Designing a nanobody against a DksA C4-type domain-containing protein

Target, a DksA C4-type domain-containing protein from Arcobacteraceae: MEENFEERIIETIQKSKSRLSEENRAKLNELELFKNKVPYQILNGWTDLVYELGKNIEELCKLANCELPQIEHIKSKYASLRFDYYFNSSVPRIVEKLIDSLIYEAEDKSERICEYCGADGEIRITKTGSWYLTTCDKCSKEKHDLVKNKDFEKRADKLTSEYSI

Starting nanobody, numbered sequentially along the chain: QVQLVESGGGLVQPRGSLRLSCAASGFSDRFLVMSWYRQAPGKEREMVSTIFVKQPFTNYSDSVKGRFTISRDNAKNTVYLHMNSLKPEDTAVYYCNAYSPRLDPWGQGTQVTVSS

Folding the sequences together gives this model.
């Protein structure tokens, strides 16, 4: 009873904090790596990117005959994927290096994959400069509060040129 | 190891100007963003300004917009905060931060004091 109750509480928290559709959340939850029910604080367009990353980490750990890591964060920060993990016990350093390389590649790719839809994208900034998101042109138009860098760059250049030493 | 060293702080009169510098040693071009934060006595650390390393994006808190300008010199691995029209409210320790998903170091801070 309590073990099943705790699992239901964890799953409920994951669902409420995740930004994915039910279908995409269920897809990621198929992976053993994500069984601790970490929230997916990304939009749907990065589902396949994170799924492939998770699957590659599972295969690496299987080949190395070591435990799976615990996942701490799966989120968007500064318009790039942030994927944090840790091991509860010591594992060979080469395993950590290889996992870090897989994560680095995924985090780098996320800067060119629209977080909304998965098409080719680029980092954009809101008109207020308050947050960043990688989007394609179509999604950027549909989400009216995004501004390309050109207008922001011109304003920054003016302020810098007015500085007096 | 990556180290961030702030400099350029000091005592200045209201409406004066200062330029802070944040030099990165052992710098990796894996950083996405460099930022300035500040912390006044008895207050929480707050964001002042951010600049992307590879894109021309900058951001400012509302309290400093129009008065402060962030810039970078990638050849020197250095980020600057140009502070104009300084107010007593700007008195704080100013911290430099560099961010990547893998590494998020902070500098030791530099004191800025604006006195009437």
């Amino acid at each position: 009873m309590e073990e099943n109750f705790e699992e239901r509480i964890i799953e409920t928290i994951q669902k409420s904090k995740s930004r994915l559709s039910e279908e995409n959340r269920a897809k990621l939850n198929e992976l053993e790596l994500f069984k601790n029910k970490v929230p997916y604080q990304i939009l749907n367009g990065w589902t396949d990117l994170v799924y492939e990353l998770g699957k590659n980490i599972e295969e690496l750990c299987k080949l190395a005959n070591c435990e799976l890591p615990q996942i701490e964060h799966i989120k968007s920060k500064y318009a790039s994927l942030r994927f944090d993990y840790y091991f509860n016990s010591s594992v060979p350093r080469i395993v950590e290096k290889l996992i870090d390389s897989l994560i680095y590649e995924a985090e780098d790719k996320s800067e060119r994959i629209c977080e909304y839809c998965g098409a080719d994208g680029e980092i954009r900034i809101t008109k207020t400069g308050s947050w960043y998101l990688t989007t394609c042109d179509k999604c950027s138009k549909e989400k009216h509060d995004l501004v390309k860098n050109k207008d922001f760059e011109k304003r920054a250049d003016k302020l810098t040129s007015e500085y007096s030493i | 190891q990556v180290q961030l060293v702030e400099s350029g702080g000091g005592l200045v009169q209201p409406r004066g100007s200062l330029r802070l510098s944040c030099a990165a040693s052992g710098f990796s071009d894996r950083f996405l963003v460099m930022s300035w934060y500040r912390q006044a006595p008895g207050k929480e650390r707050e964001m002042v300004s951010t600049i992307f390393v590879k894109q021309p994006f900058t951001n400012y808190s509302d309290s400093v917009k129009g008065r402060f300008t962030i810039s970078r010199d990638n050849a020197k691995n250095t980020v600057y905060l140009h502070m104009n029209s300084l107010k007593p409210e700007d008195t704080a320790v100013y911290y430099c931060n560099a961010y990547s998903p893998r590494l998020d170091p902070w500098g030791q801070g530099t004191q800025v004091t604006v006195s009437s």

Every structure, gain and loss described here was computed rather than measured.

Given Asn59→Pro + Pro101→Asp, the first variant was expected to fall far short of the starting design in binding. The binder's Asn59 in CDR2 had hydrogen-bonded to the backbone of target Gly129, and its Pro101 in CDR3 had rested against target Glu107. No reliable pose emerged, but proline cannot donate a hydrogen bond, and aspartate may have repelled Glu107.

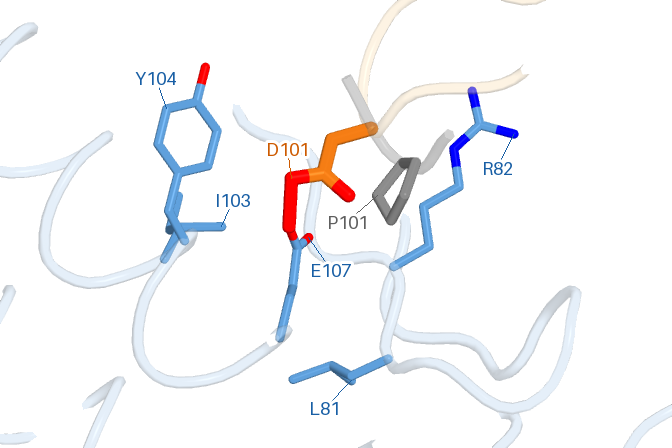
Pro101→Asp near target Arg82, Tyr104 and Glu107, with the old side chain gray, the new one orange and target residues blue. Dashes in these pictures mark polar contacts in a single prediction; the text counts only contacts that most of the models share.

The Val33→Ser + Thr58→Phe + Pro101→Arg variant showed much poorer predicted binding. In the starting binder, Val33 in CDR1 lay against target Tyr78, while Thr58 grazed target Ile125 and Phe152. Arginine might seem a natural partner for target Glu107, but without a dependable pose the three effects could not be separated.

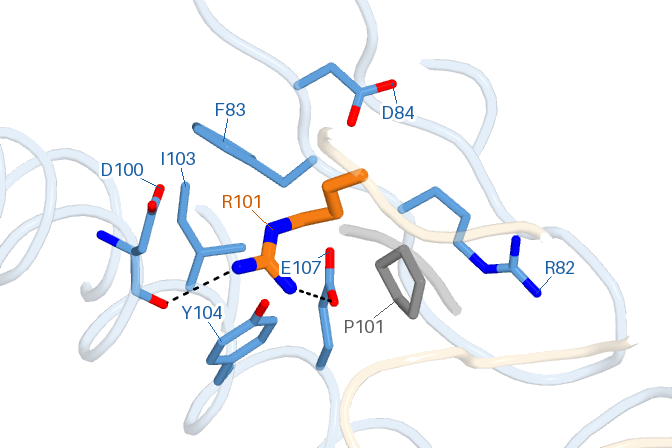
Pro101→Arg near target Asp84, Asp100 and Glu107.

All told, the Phe52→Leu + Pro56→Lys variant was predicted to bind far more weakly and could not be placed with confidence. The binder's Phe52 had sat against target Tyr78 and Tyr132, and its Pro56 against target Asn149 and Glu153. Leucine may have been a poor replacement for a ring between tyrosines.

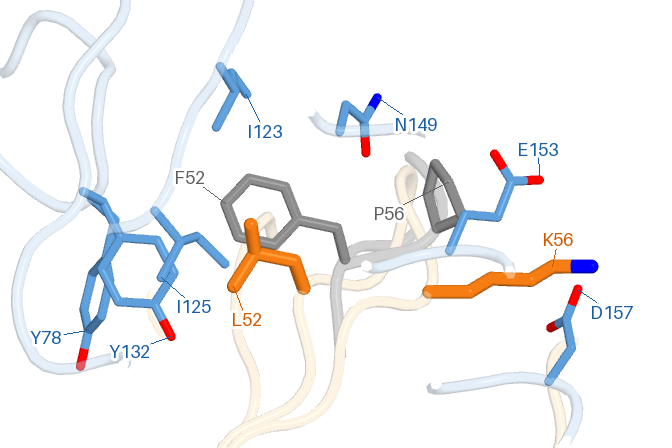
Phe52→Leu + Pro56→Lys near target Tyr78, Tyr132, Asn149 and Glu153.

With Phe57→Leu + Asp104→Glu, the binder's modelled hold tightened, and this variant became the current lead. Leu57 kept target Ile123 and Asn149, trading Arg124 and Ile125 for Tyr132. The binder's Asp104 had lacked a steady partner, whereas Glu104 formed salt bridges with target Lys77 and Arg82, plausibly through its longer reach. The pose also moved, pairing binder Lys54 with target Asp108 and Glu111.

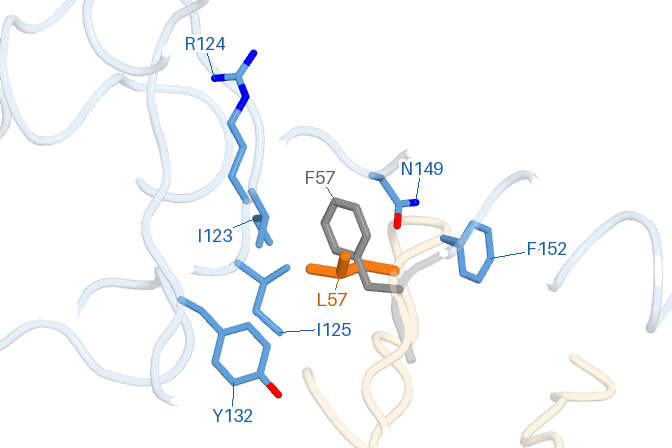
Phe57→Leu near target Ile123, Ile125, Tyr132 and Asn149.

Per the model, Val33→Phe + Glu104→Tyr probably impaired recognition relative to the current lead. Phe33 still met target Tyr78, but the binder's new tyrosine only brushed target Arg82, and the salt bridges from that position disappeared. Binder Phe52 also left Tyr78 as the pose shifted. New contacts elsewhere apparently did not compensate.

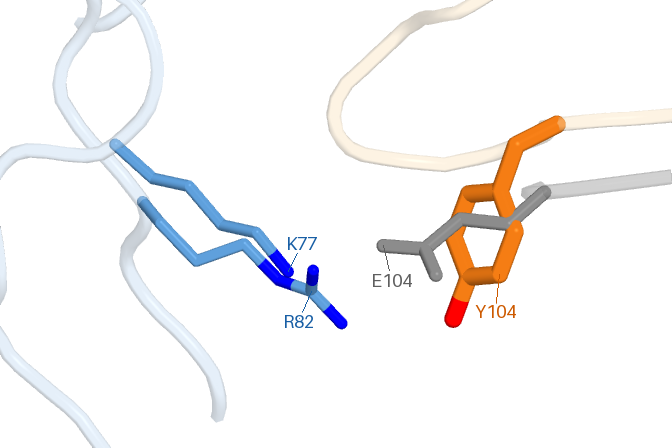
Glu104→Tyr near target Lys77 and Arg82.

What Gln55→Leu + Thr58→Trp + Tyr99→Trp produced was much weaker predicted binding, with no trustworthy pose. In the current lead, Gln55 touched target Ile123, Thr58 touched target Phe152, and Tyr99 lay against target Lys77 and Tyr78. The tryptophans may have crowded these sites.

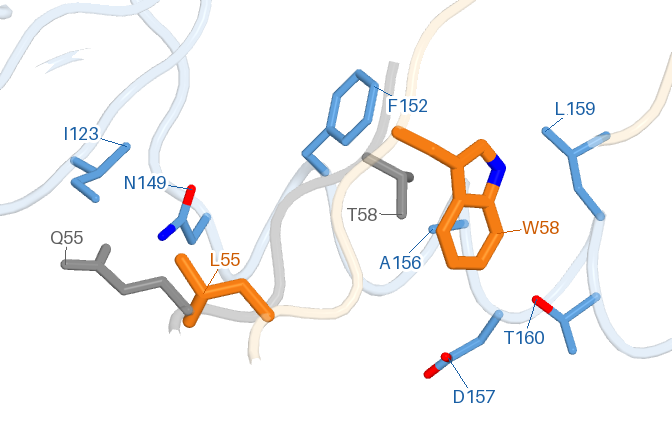
Thr58→Trp + Gln55→Leu near target Ile123, Asn149 and Phe152.

Given Val33→Thr + Arg102→Phe, the next variant was expected to trail the current lead badly. The binder's Arg102 had leaned on target Tyr104 and formed a salt bridge with target Glu107, which phenylalanine cannot do. Threonine added polarity where valine had met target Tyr78. Either could have mattered, as no convincing pose was found.

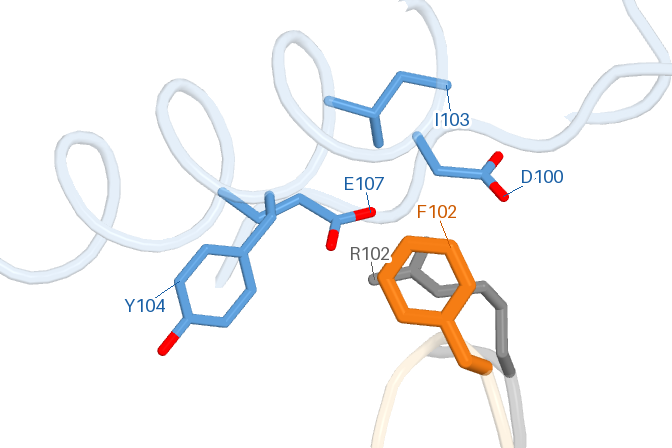
Arg102→Phe near target Asp100, Tyr104 and Glu107.

The Leu32→Ile + Pro56→Gly variant showed better predicted binding and became the current lead. The substituted residues' contacts did not explain this: Ile32, like the leucine, only skimmed target Tyr78, Ser80 and Glu111, and Gly56 lost the backbone hydrogen bond to target Asn149. Glycine's flexibility may have helped CDR2 resettle. In the new pose, binder Gln55 hydrogen-bonded to target Glu111 and binder Asn59 met target Tyr132, although binder Lys54 came near the like-charged target Arg112.

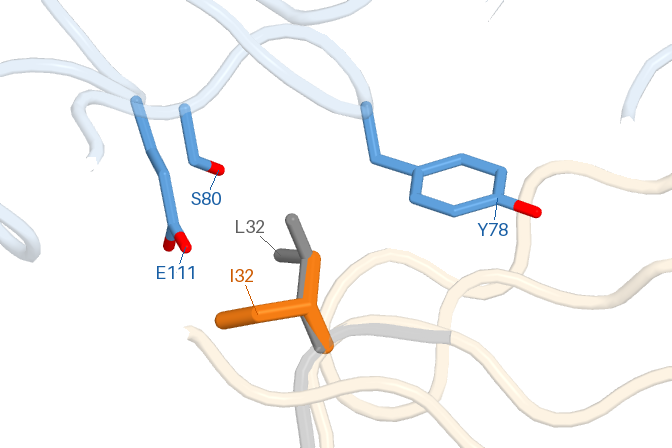
Leu32→Ile near target Tyr78, Ser80 and Glu111, with the old binder laid onto the new pose.

All told, the Asp29→Phe + Phe31→Ile + Pro101→Ser variant was predicted to bind more strongly, and it took over as the current lead. Asp29 had hardly reached target Tyr104, whereas Phe29 settled against the target helix at Asp100, Ser101 and Tyr104. The binder's Ser101 hydrogen-bonded to target Glu107, which proline had merely touched, and position 31 remained without a steady contact. Binder Arg30 also gained a salt bridge to target Asp108. Losing an acid beside this acidic helix plausibly helped too.

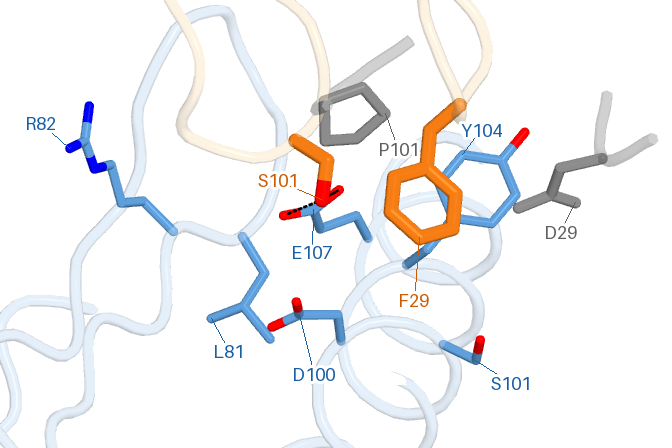
Pro101→Ser + Asp29→Phe near target Asp100, Ser101, Tyr104 and Glu107.

With Ser101→Asp + Glu104→Met, the modelled hold loosened. The aspartate lost serine's hydrogen bond to target Glu107, and uncharged methionine gave up the salt bridge to target Lys77. Binder Phe29 also slipped off target Asp100 and Ser101. A new salt bridge from binder Arg102 to target Asp84 seemingly could not cover these losses.

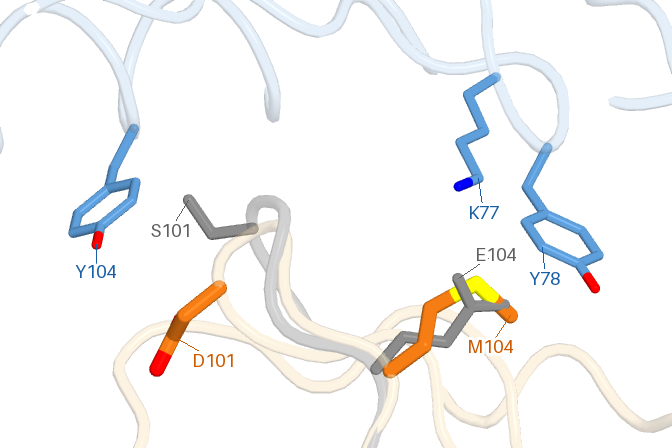
Glu104→Met + Ser101→Asp near target Lys77, Tyr78 and Tyr104, with the old binder laid onto the new pose.

Per the model, Asn59→Glu + Arg102→Asp probably impaired recognition severely. Glu59 retained a hydrogen bond to target Tyr132 but lost the one to the Gly129 backbone, along with the Ile125 contact. Arg102 had lain against target Arg82 and Ile103 while pairing with Asp100 and Glu107. Aspartate, shorter and charged like those acids, found no steady partner.

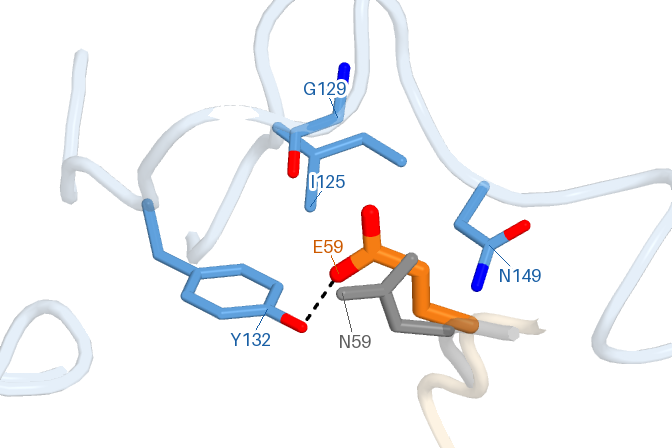
Asn59→Glu near target Ile125, Gly129 and Tyr132.

What Leu57→Met + Tyr99→Met produced was far weaker predicted binding. Met57 kept target Ile123 and Tyr132 but exchanged Arg124 and Ile125 for Phe152, while Met99 touched target Lys77 and Tyr78 as tyrosine had. The pose shifted, pulling binder Phe29 off target Ser101 and Tyr104. Flexible methionines may have positioned the loops less firmly.

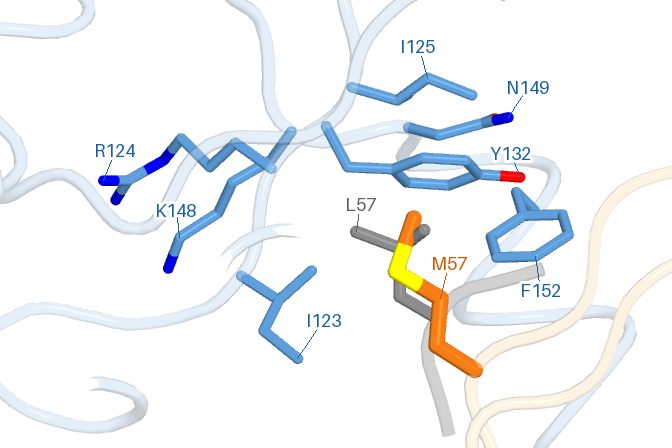
Leu57→Met near target Ile123, Ile125, Tyr132 and Phe152.

Given Leu57→Ile + Arg102→Glu, the variant was expected to fall short of the current lead. Ile57 held target Ile123 and Ile125 but lost Arg124 and Tyr132, suggesting that shape mattered as well as hydrophobicity. Glu102 forfeited arginine's salt bridges and sat near target Asp84, a likely repulsion.

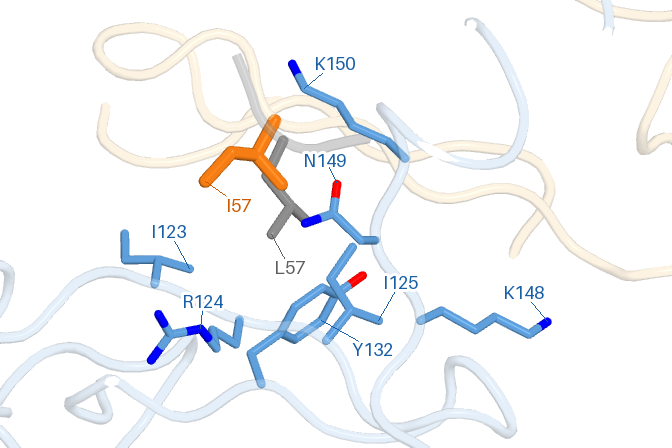
Leu57→Ile near target Ile123, Arg124, Ile125 and Tyr132.

The Phe29→Asn + Gly56→Arg + Asn59→Phe variant showed much poorer predicted binding. Asn29 lost the ring's contacts with the target helix, and Arg56, like glycine, had no steady partner. Phe59 covered target Ile123, Arg124, Ile125 and Tyr132 but could not make asparagine's hydrogen bonds. In the shifted pose, binder Ser101 and Arg102 also parted from target Glu107 and Asp100, respectively.

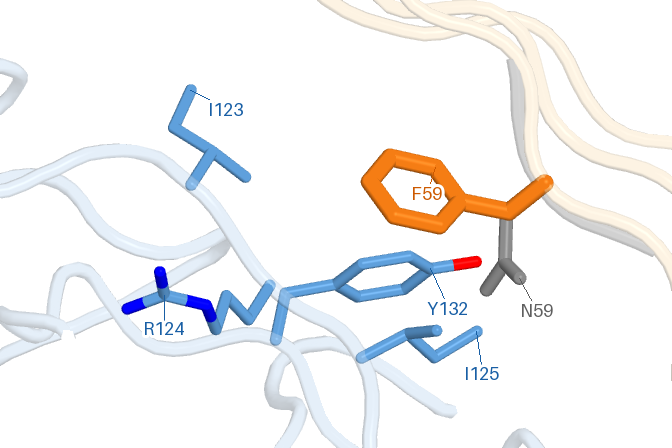
Asn59→Phe near target Ile123, Arg124, Ile125 and Tyr132, with the old binder laid onto the new pose.

All told, the Phe52→Leu + Arg102→Tyr variant was predicted to bind far more weakly, and its pose was unresolved. It removed the binder's ring from target Tyr78, Ile123 and Tyr132, and its positive charge from target Asp100 and Glu107. Both losses had featured in earlier setbacks, though never alone.

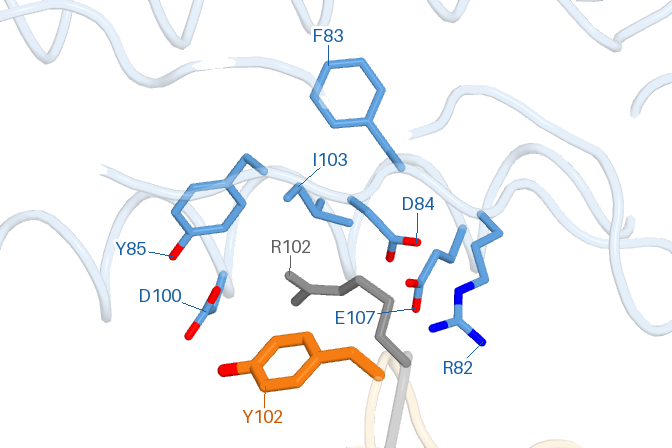
Arg102→Tyr near target Arg82, Asp100, Ile103 and Glu107, with the variant laid onto the earlier design's pose.

The best design overall combined Asp29→Phe + Phe31→Ile + Leu32→Ile + Pro56→Gly + Phe57→Leu + Pro101→Ser + Asp104→Glu. It was predicted to bind far better than the starting nanobody, with a confidently modelled interface.

Final sequence: QVQLVESGGGLVQPRGSLRLSCAASGFSFRIIVMSWYRQAPGKEREMVSTIFVKQGLTNYSDSVKGRFTISRDNAKNTVYLHMNSLKPEDTAVYYCNAYSSRLEPWGQGTQVTVSS

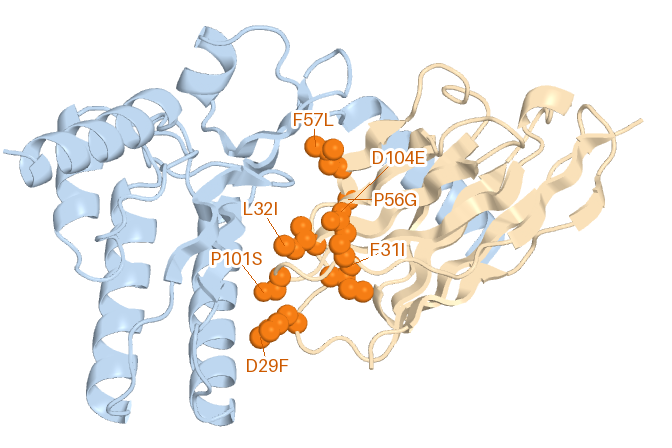
The whole final complex, with the target pale blue, the binder pale orange and side chains that differ from the start as orange spheres.

Since substitutions always came in groups, the preferences at single positions remain inferences. Against the target's acidic helix, from Asp100 to Glu111, the predictions favored positive charges at binder positions 30, 54 and 102, an aromatic ring at 29, and a small hydrogen-bond donor at 101. Around target Lys77 and Tyr78, they favored binder Val33, Phe52 and Tyr99, with glutamate at 104 to meet the lysine. At target Ile123, Ile125, Gly129 and Tyr132, they favored leucine at binder position 57, asparagine's hydrogen bonds at 59, and a flexible glycine nearby at 56.

The predictions argued against acids at binder positions 101 and 102, any tested replacement of Arg102 or Asn59, loss of the ring at 52 or the charge at 104, large aromatics at 58, and long basic side chains at 56.